# A minibinder against an archaeal nucleotidyltransferase domain

The starting design is a 65-residue minibinder of three helices. It lays helices 1 and 3 against a largely hydrophobic, helical surface of its target, a polymerase beta nucleotidyltransferase domain-containing protein from a Thermoprotei archaeon.

Target sequence: MNLERLLSSLTTEVGRLAARYGVIYALLFGSAATGGFKEYSDLDLAVMFEDGSNAALKASTLALDLEEALGVKVDVVPLNEADYVLSFEAFSTGILIHCADRSVFIEDKANAFDRFHDFQPLFERLYRRAVEGIKAAAAGNQG

Starting design: SFERELTRLLEEVPIAKSEAAREAIRQELKELVRETIRSEENAEMLIRKVEAFVDGINRVIEEYQ

Structure prediction before any mutation:
């Protein structure tokens, strides 16, 4: 099965299963989304569930249903539980293949980008603290 | 989580006992990023922040030793 047909089948099957699992949106990401997909590698799917309860279990079960339907392994990552680095990866490189609520998707994507930009304040804060500590230690040695 | 481990390793850089120890932490930080971030482009972006942090700390330590 070529990549174009596989992606079409994935889109169809996610759409069919979305109501059962309460899927708000799904992003194909990783190598398949960035042009690195070769020889039917595993598919990486990031999914936002309406109800985050048991998100990991829903993701695992959805992954099994998709593998059965498509004949290829699908890793499903629940965005409800993803840290913001993983969320940024999914939104920045992903292809939206299912969306039940576009305004939620747009807002979540914007938030993921904002949170990833927030690494800069973390680096800056830790750097300033480190420099202050180094200077304080040096001042004590000179005194 | 990734953020927690990233923070822990960054905090260890300035208190490491030698430049060799700081270089080991640099490599551990880069491995953590590459293992966690699937996109090569996004991983390299964050790795550049790690590199600047460690390089900057090395410079300050040398200046104030």
């Amino acid at each position: 099965m070529n990549l174009e047909r596989l992606l079409s089948s994935l889109t169809t099957e996610v759409g069919r299963l979305a109501a059962r699992y309460g899927v708000i949106y799904a992003l194909l990401f990783g190598s398949a989304a960035t042009g690195g997909f070769k020889e039917y590698s595993d598919l990486d799917l990031a999914v936002m569930f309406e109800d985050g309860s048991n998100a990991a279990l829903k993701a695992s079960t959805l992954a099994l249903d998709l593998e059965e339907a498509l004949g290829v392994k699908v890793d499903v990552v629940p965005l409800n539980e993803a840290d913001y680095v993983l969320s940024f990866e999914a939104f920045s490189t992903g292809i939206l293949i299912h969306c039940a609520d576009r305004s939620v998707f747009i807002e979540d994507k914007a938030n993921a980008f904002d949170r990833f930009h927030d690494f800069q304040p973390l680096f800056e804060r830790l750097y300033r603290r480190a420099v202050e500590g180094i200077k304080a230690a040096a001042a004590g040695n000179q005194g | 989580s990734f953020e927690r481990e990233l923070t822990r390793l960054l905090e260890e850089v300035p208190i490491a006992k030698s430049e060799a120890a700081r270089e080991a932490i640099r490599q551990e930080l880069k491995e953590l990023v590459r293992e966690t971030i699937r996109s090569e482009e996004n991983a390299e972006m964050l790795i550049r922040k790690v590199e600047a942090f460690v390089d900057g700390i090395n410079r300050v330590i040398e200046e104030y030793q």

The binder's L6, L10, L46, V50 and F53 cover the target's F119, F123, L126 and Y127, while the end of helix 3 reaches the target's I134. In the loop before helix 3, the binder's R38 forms a salt bridge with the target's D44. Every structure and outcome here comes from computation, and none from experiment.

## The loop and its neighboring helices

With L10V/R38F/N42V, is binding to the target tightened or loosened?

Prediction: Greatly loosened, by the look of it. No reliable bound structure emerges. Valine offers less than L10 to the target's F123 and L126, phenylalanine cannot pair with its D44, and V42 lacks the amide that bonded to its S92. Any of these could be responsible.

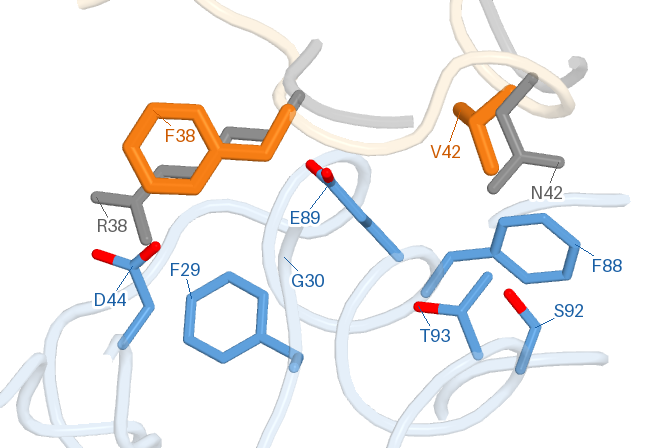
R38F and N42V near the target's D44, F88 and S92, with old side chains gray, new ones orange and target residues blue. These views use one predicted model apiece and draw its polar contacts as dashes; the text goes by what most predictions agree on, which may be fewer bonds.

Does the E3H/N42F/F53Y variant gain or lose affinity compared with the starting design?

Prediction: It gains affinity. At the start of helix 3, F42 trades a hydrogen bond for packing against the target's V85, F88, E89 and F116, a mostly nonpolar patch that plausibly suits a ring. H3 hydrogen-bonds to the target's D83, which glutamate would tend to repel. Y53 stays on the target's L126 and Y127 but leaves F123, and R38 adds a salt bridge to its D75. The credit cannot be divided, and all three replacements carry forward as the best design so far.

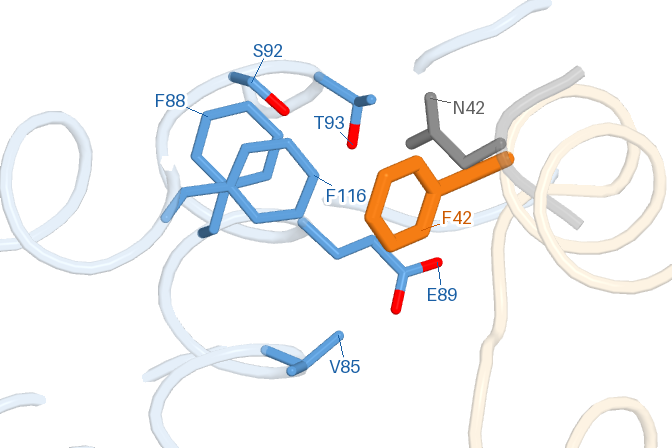
N42F among the target's V85, F88, E89 and F116.

With H3L/R38L/V50Y, does the binder become less sticky toward the target?

Prediction: Yes, much less sticky. The model cannot place it with confidence. Leucine has no charge to offer the target's D44 and D75, and no polar side chain for its D83. Tyrosine may also be too bulky where V50 meets the target's F123.

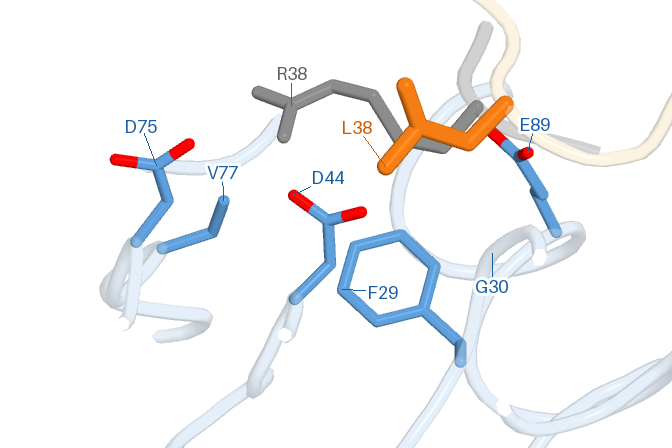
R38L beside the target's F29, D44, D75 and E89.

Does F2W/H3M/P14H cost us anything in binding?

Prediction: Yes, binding is lost. M3 moves onto the target's V85 and F119, abandoning D83 and Y84. W2 hydrogen-bonds to the target's D83 but no longer packs against it, and H14 extends to its I134. The added packing may not repay the lost hold at the start of helix 1, so H3 and its neighbors stay.

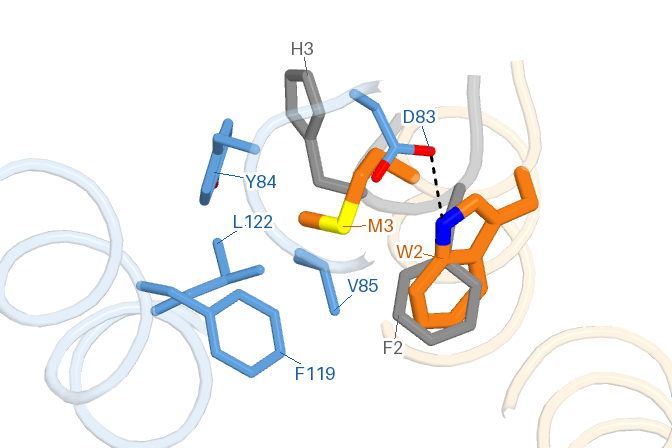
H3M and F2W near the target's D83, Y84, V85 and F119.

Suppose H3E/R38N/V50I were introduced. What would happen to binding?

Prediction: It would probably weaken. N38 touches only the target's E89, giving up both salt bridges, and E3 keeps its Y84 but loses D83. I50 meets the target's F123 as valine did, so the lost polar contacts are the likelier cause.

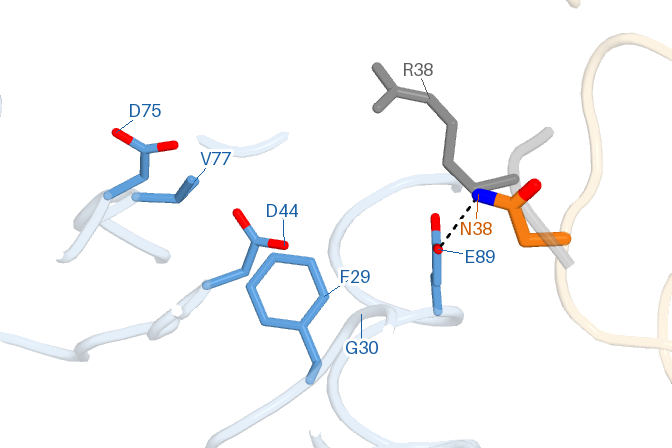
R38N near the target's D44, D75 and E89.

## Along the target's hydrophobic helix

Does L10W/E11H/V60L tighten or loosen binding?

Prediction: It appears to loosen it sharply. No convincing complex forms. L10 lies against the target's F123 and L126, and V60 against its V131 and I134, so larger side chains may crowd these sites. H11 also removes the charge that paired with the target's R129.

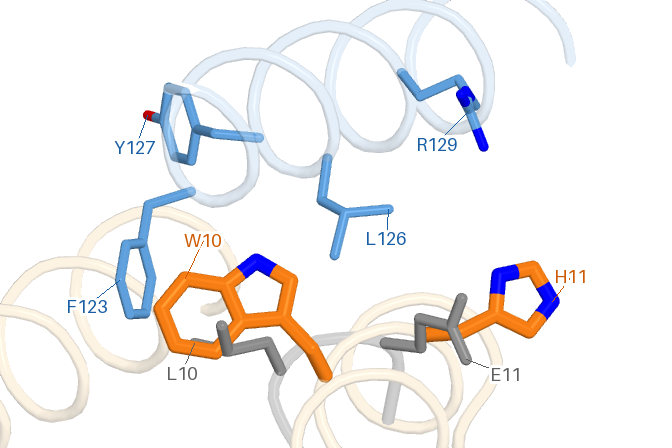
L10W and E11H by the target's F123, L126 and R129.

Is affinity gained or lost with E11L/P14R/L46P?

Prediction: A great deal is lost. Again the binder has no dependable placement. L46 packed on the target's F119 from within helix 3, which proline probably disrupts. The replacements in helix 1 also remove the acid facing the target's R129 and bring a positive charge near it.

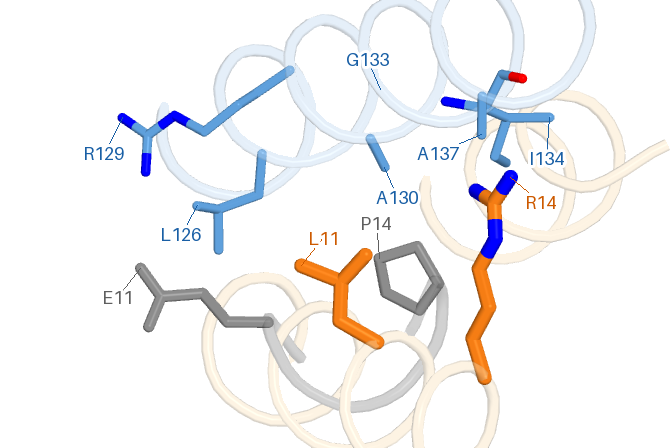
P14R and E11L near the target's L126, R129 and A130, with the variant laid onto the earlier design's pose.

Does H3F/E11Q/Y53I make the binder less sticky?

Prediction: Yes, less sticky. F3 packs on the target's Y84, F119 and L122 and keeps the backbone hydrogen bond to D83, but loses the side-chain one. Q11 drops the salt bridge to the target's R129, while I53 leaves its L126 and Y127 for F123. Several contacts go together, so the blame is uncertain.

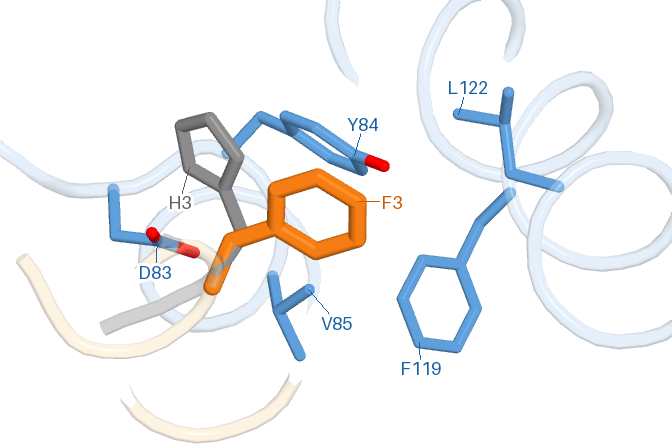
H3F beside the target's D83, Y84, F119 and L122.

Is there a cost in binding to H3E/A21E/Y53F?

Prediction: Yes, binding drops. This round restores the original residues at positions 3 and 53 while keeping F42. E3 bonds to the target's Y84 instead of D83, and F53 regains its F123. Since position 21 makes no lasting contact, the result suggests that H3, Y53 or both contribute something beyond F42.

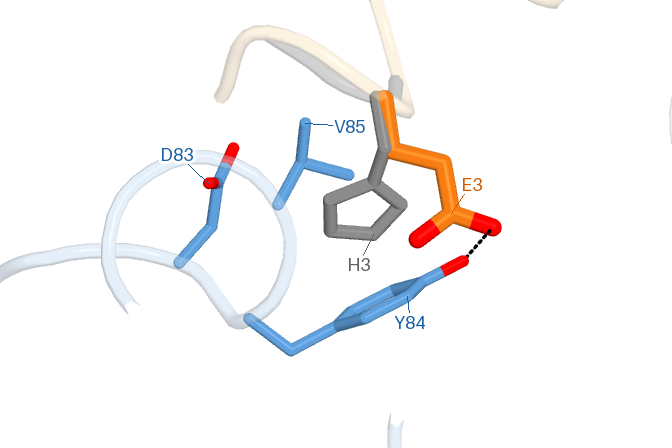
H3E next to the target's D83, Y84 and V85.

## Around the edges of the interface

What would happen to binding if we introduced E11K/S39N/L46Q?

Prediction: It would probably weaken severely. In the loop, N39 adds hydrogen bonds to the target's G30 and T34. However, polar Q46 leaves the target's F119 and only grazes F123, and K11 puts a like charge near its R129. Those changes may outweigh the new bonds.

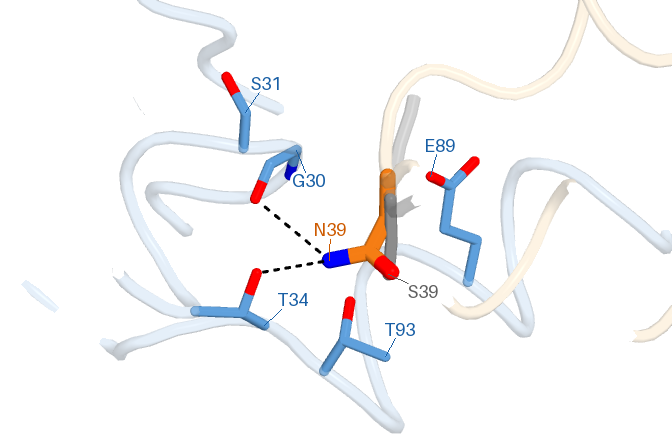
S39N among the target's G30, T34 and E89.

With E11W/P14F/I37M, is binding tightened or loosened?

Prediction: Seemingly neither. W11 packs against the target's R129 in place of the salt bridge, F14 reaches its I134 as well as A130, and M37 spreads from its E89 onto V85 and L86. The salt bridge thus seems dispensable, at least with this extra packing. The best design so far is unchanged.

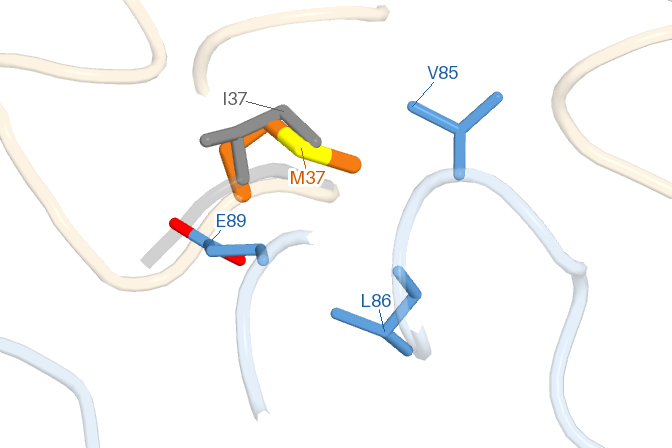
I37M against the target's V85, L86 and E89.

Does F2I/H3L/T36R gain or lose affinity?

Prediction: It loses affinity. L3 packs on the target's Y84 and F119 without bonding to D83, and I2 keeps its backbone bond to that aspartate but stops packing on it. R36 hardly reaches the target. Once more, a looser hold on D83 accompanies the decline.

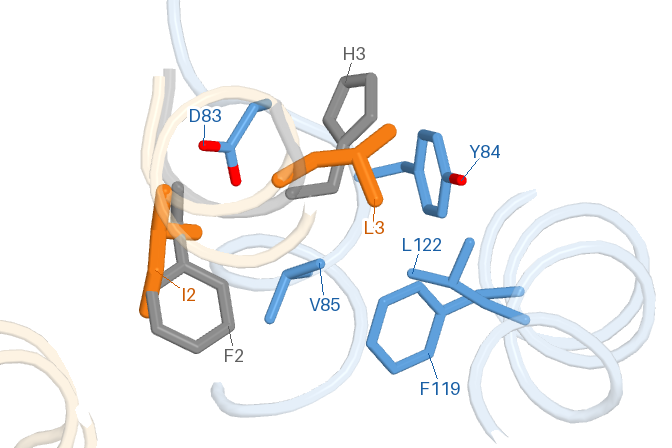
H3L and F2I near the target's D83, Y84, V85 and F119.

With T7V/E19K/T36N, does the binder become less sticky?

Prediction: No, it becomes stickier. T7 only brushed the target's L122 and L126, whereas V7 packs on L122. Exchanging a hydroxyl for a methyl plausibly suits that nonpolar neighbor, though E11 slips off the target's L126. K19 makes no steady contact and N36 remains marginal, so the contacts point to V7 without isolating it. All three carry forward into the best design so far.

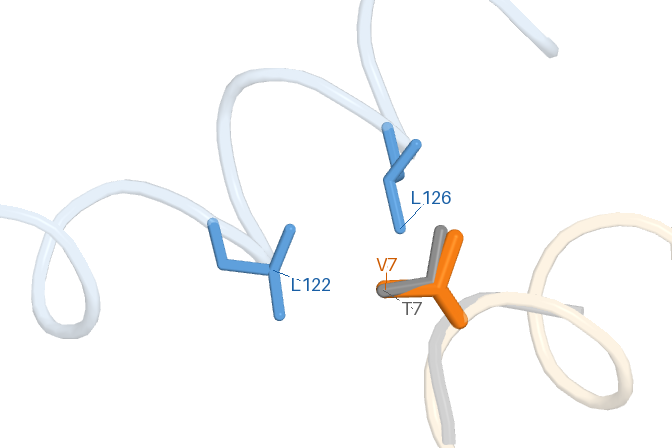
T7V beside the target's L122 and L126.

## Helix 3 and its surroundings

Does E28Q/F42L/Y53F cost us any binding?

Prediction: Yes, a large amount. L42 retains only the target's E89, losing V85, F88 and F116. F53 adds the target's F123, and position 28 stays clear of the interface. Y53F appeared earlier with a milder decline, which casts suspicion on the loss of the ring at position 42.

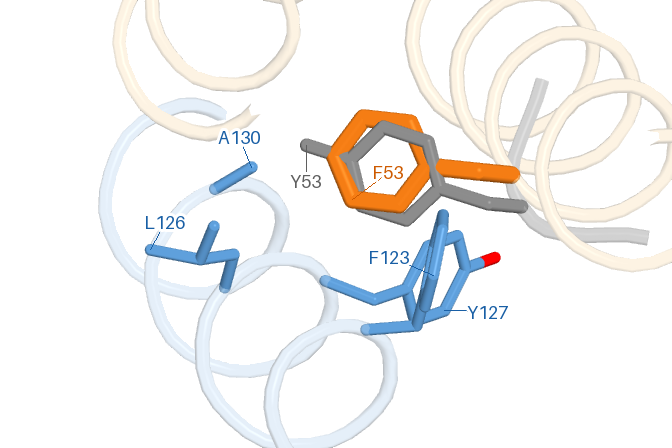
Y53F among the target's F123, L126 and Y127.

Suppose we made E11F/N36T/G56A. How would binding respond?

Prediction: It would probably weaken. F11 replaces the salt bridge with packing on the target's L126 and R129, A56 settles against its Y127, and T36 is as peripheral as N36. An aromatic residue at position 11 was tolerated before, and the contacts do not clearly explain this result.

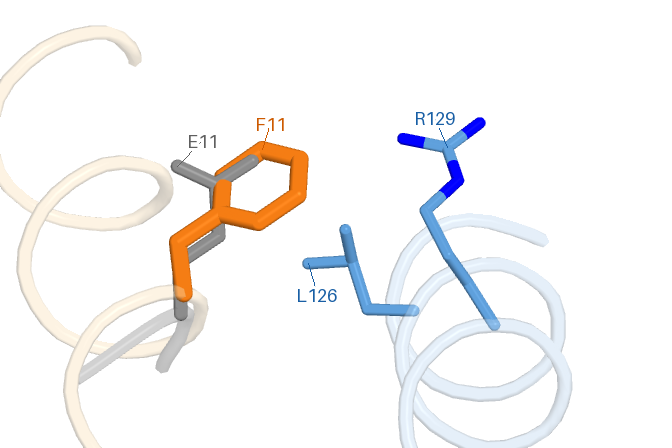
E11F near the target's L126 and R129.

With L6Y/R38E/Y53D, is binding tightened or loosened?

Prediction: Much loosened, it seems. The binder adopts a different pose. E38 leaves the target's D44 and D75, probably repelled, and merely skims its S31. Y6 shifts from the target's F119 to V85, and D53 from its L126 and Y127 to L122. A charge on that hydrophobic face is probably costly too.

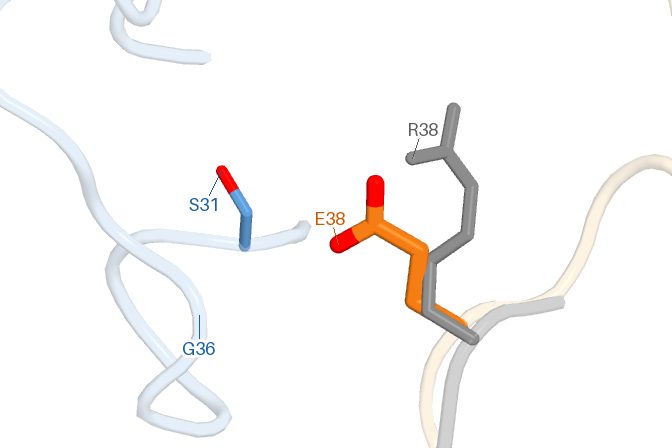
R38E with the target's S31 and G36, the old binder laid onto the new pose.

## The whole interface

The best design overall carries E3H/T7V/E19K/T36N/N42F/F53Y. It is predicted to bind far better than the start, with a confidently modelled interface.

Final design: SFHRELVRLLEEVPIAKSKAAREAIRQELKELVRENIRSEEFAEMLIRKVEAYVDGINRVIEEYQ

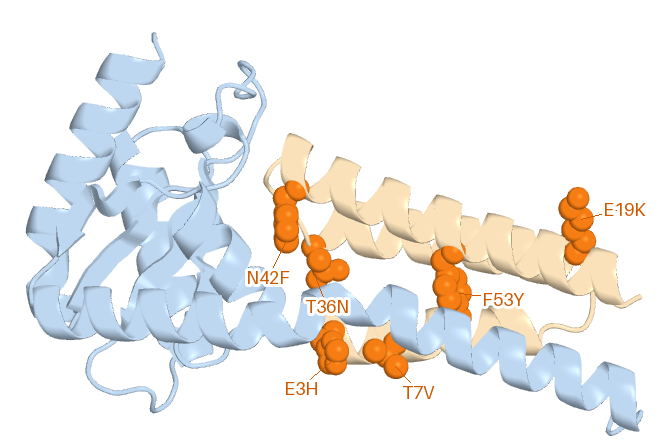
The final complex, with the target pale blue, the binder pale orange and side chains that differ from the start as orange spheres.

What does this target want from a binder? The predictions favor a hydrophobic stripe, with the binder's L6, V7, L10, L46, V50 and Y53 covering the target's F119, L122, F123, L126 and Y127. The binder's I57, V60, I61 and Y64 continue it as far as the target's A138.

They also favor an aromatic ring at binder position 42 for the target's V85, F88 and F116, and arginine at 38 for its D44 and D75. Histidine is preferred at position 3, where the final model has it bonding to the target's Y84 and, through a backbone hydrogen bond, to D83. Binder positions 11, 14 and 37 look more tolerant, though extra packing there brings no predicted gain.

Because replacements always came in groups, the cautions are inferences. The predictions argue against removing the positive charge at 38, making position 3 purely hydrophobic, shrinking the ring at 42, resizing L10, and placing proline or strongly polar side chains at 46 or an acid at 53.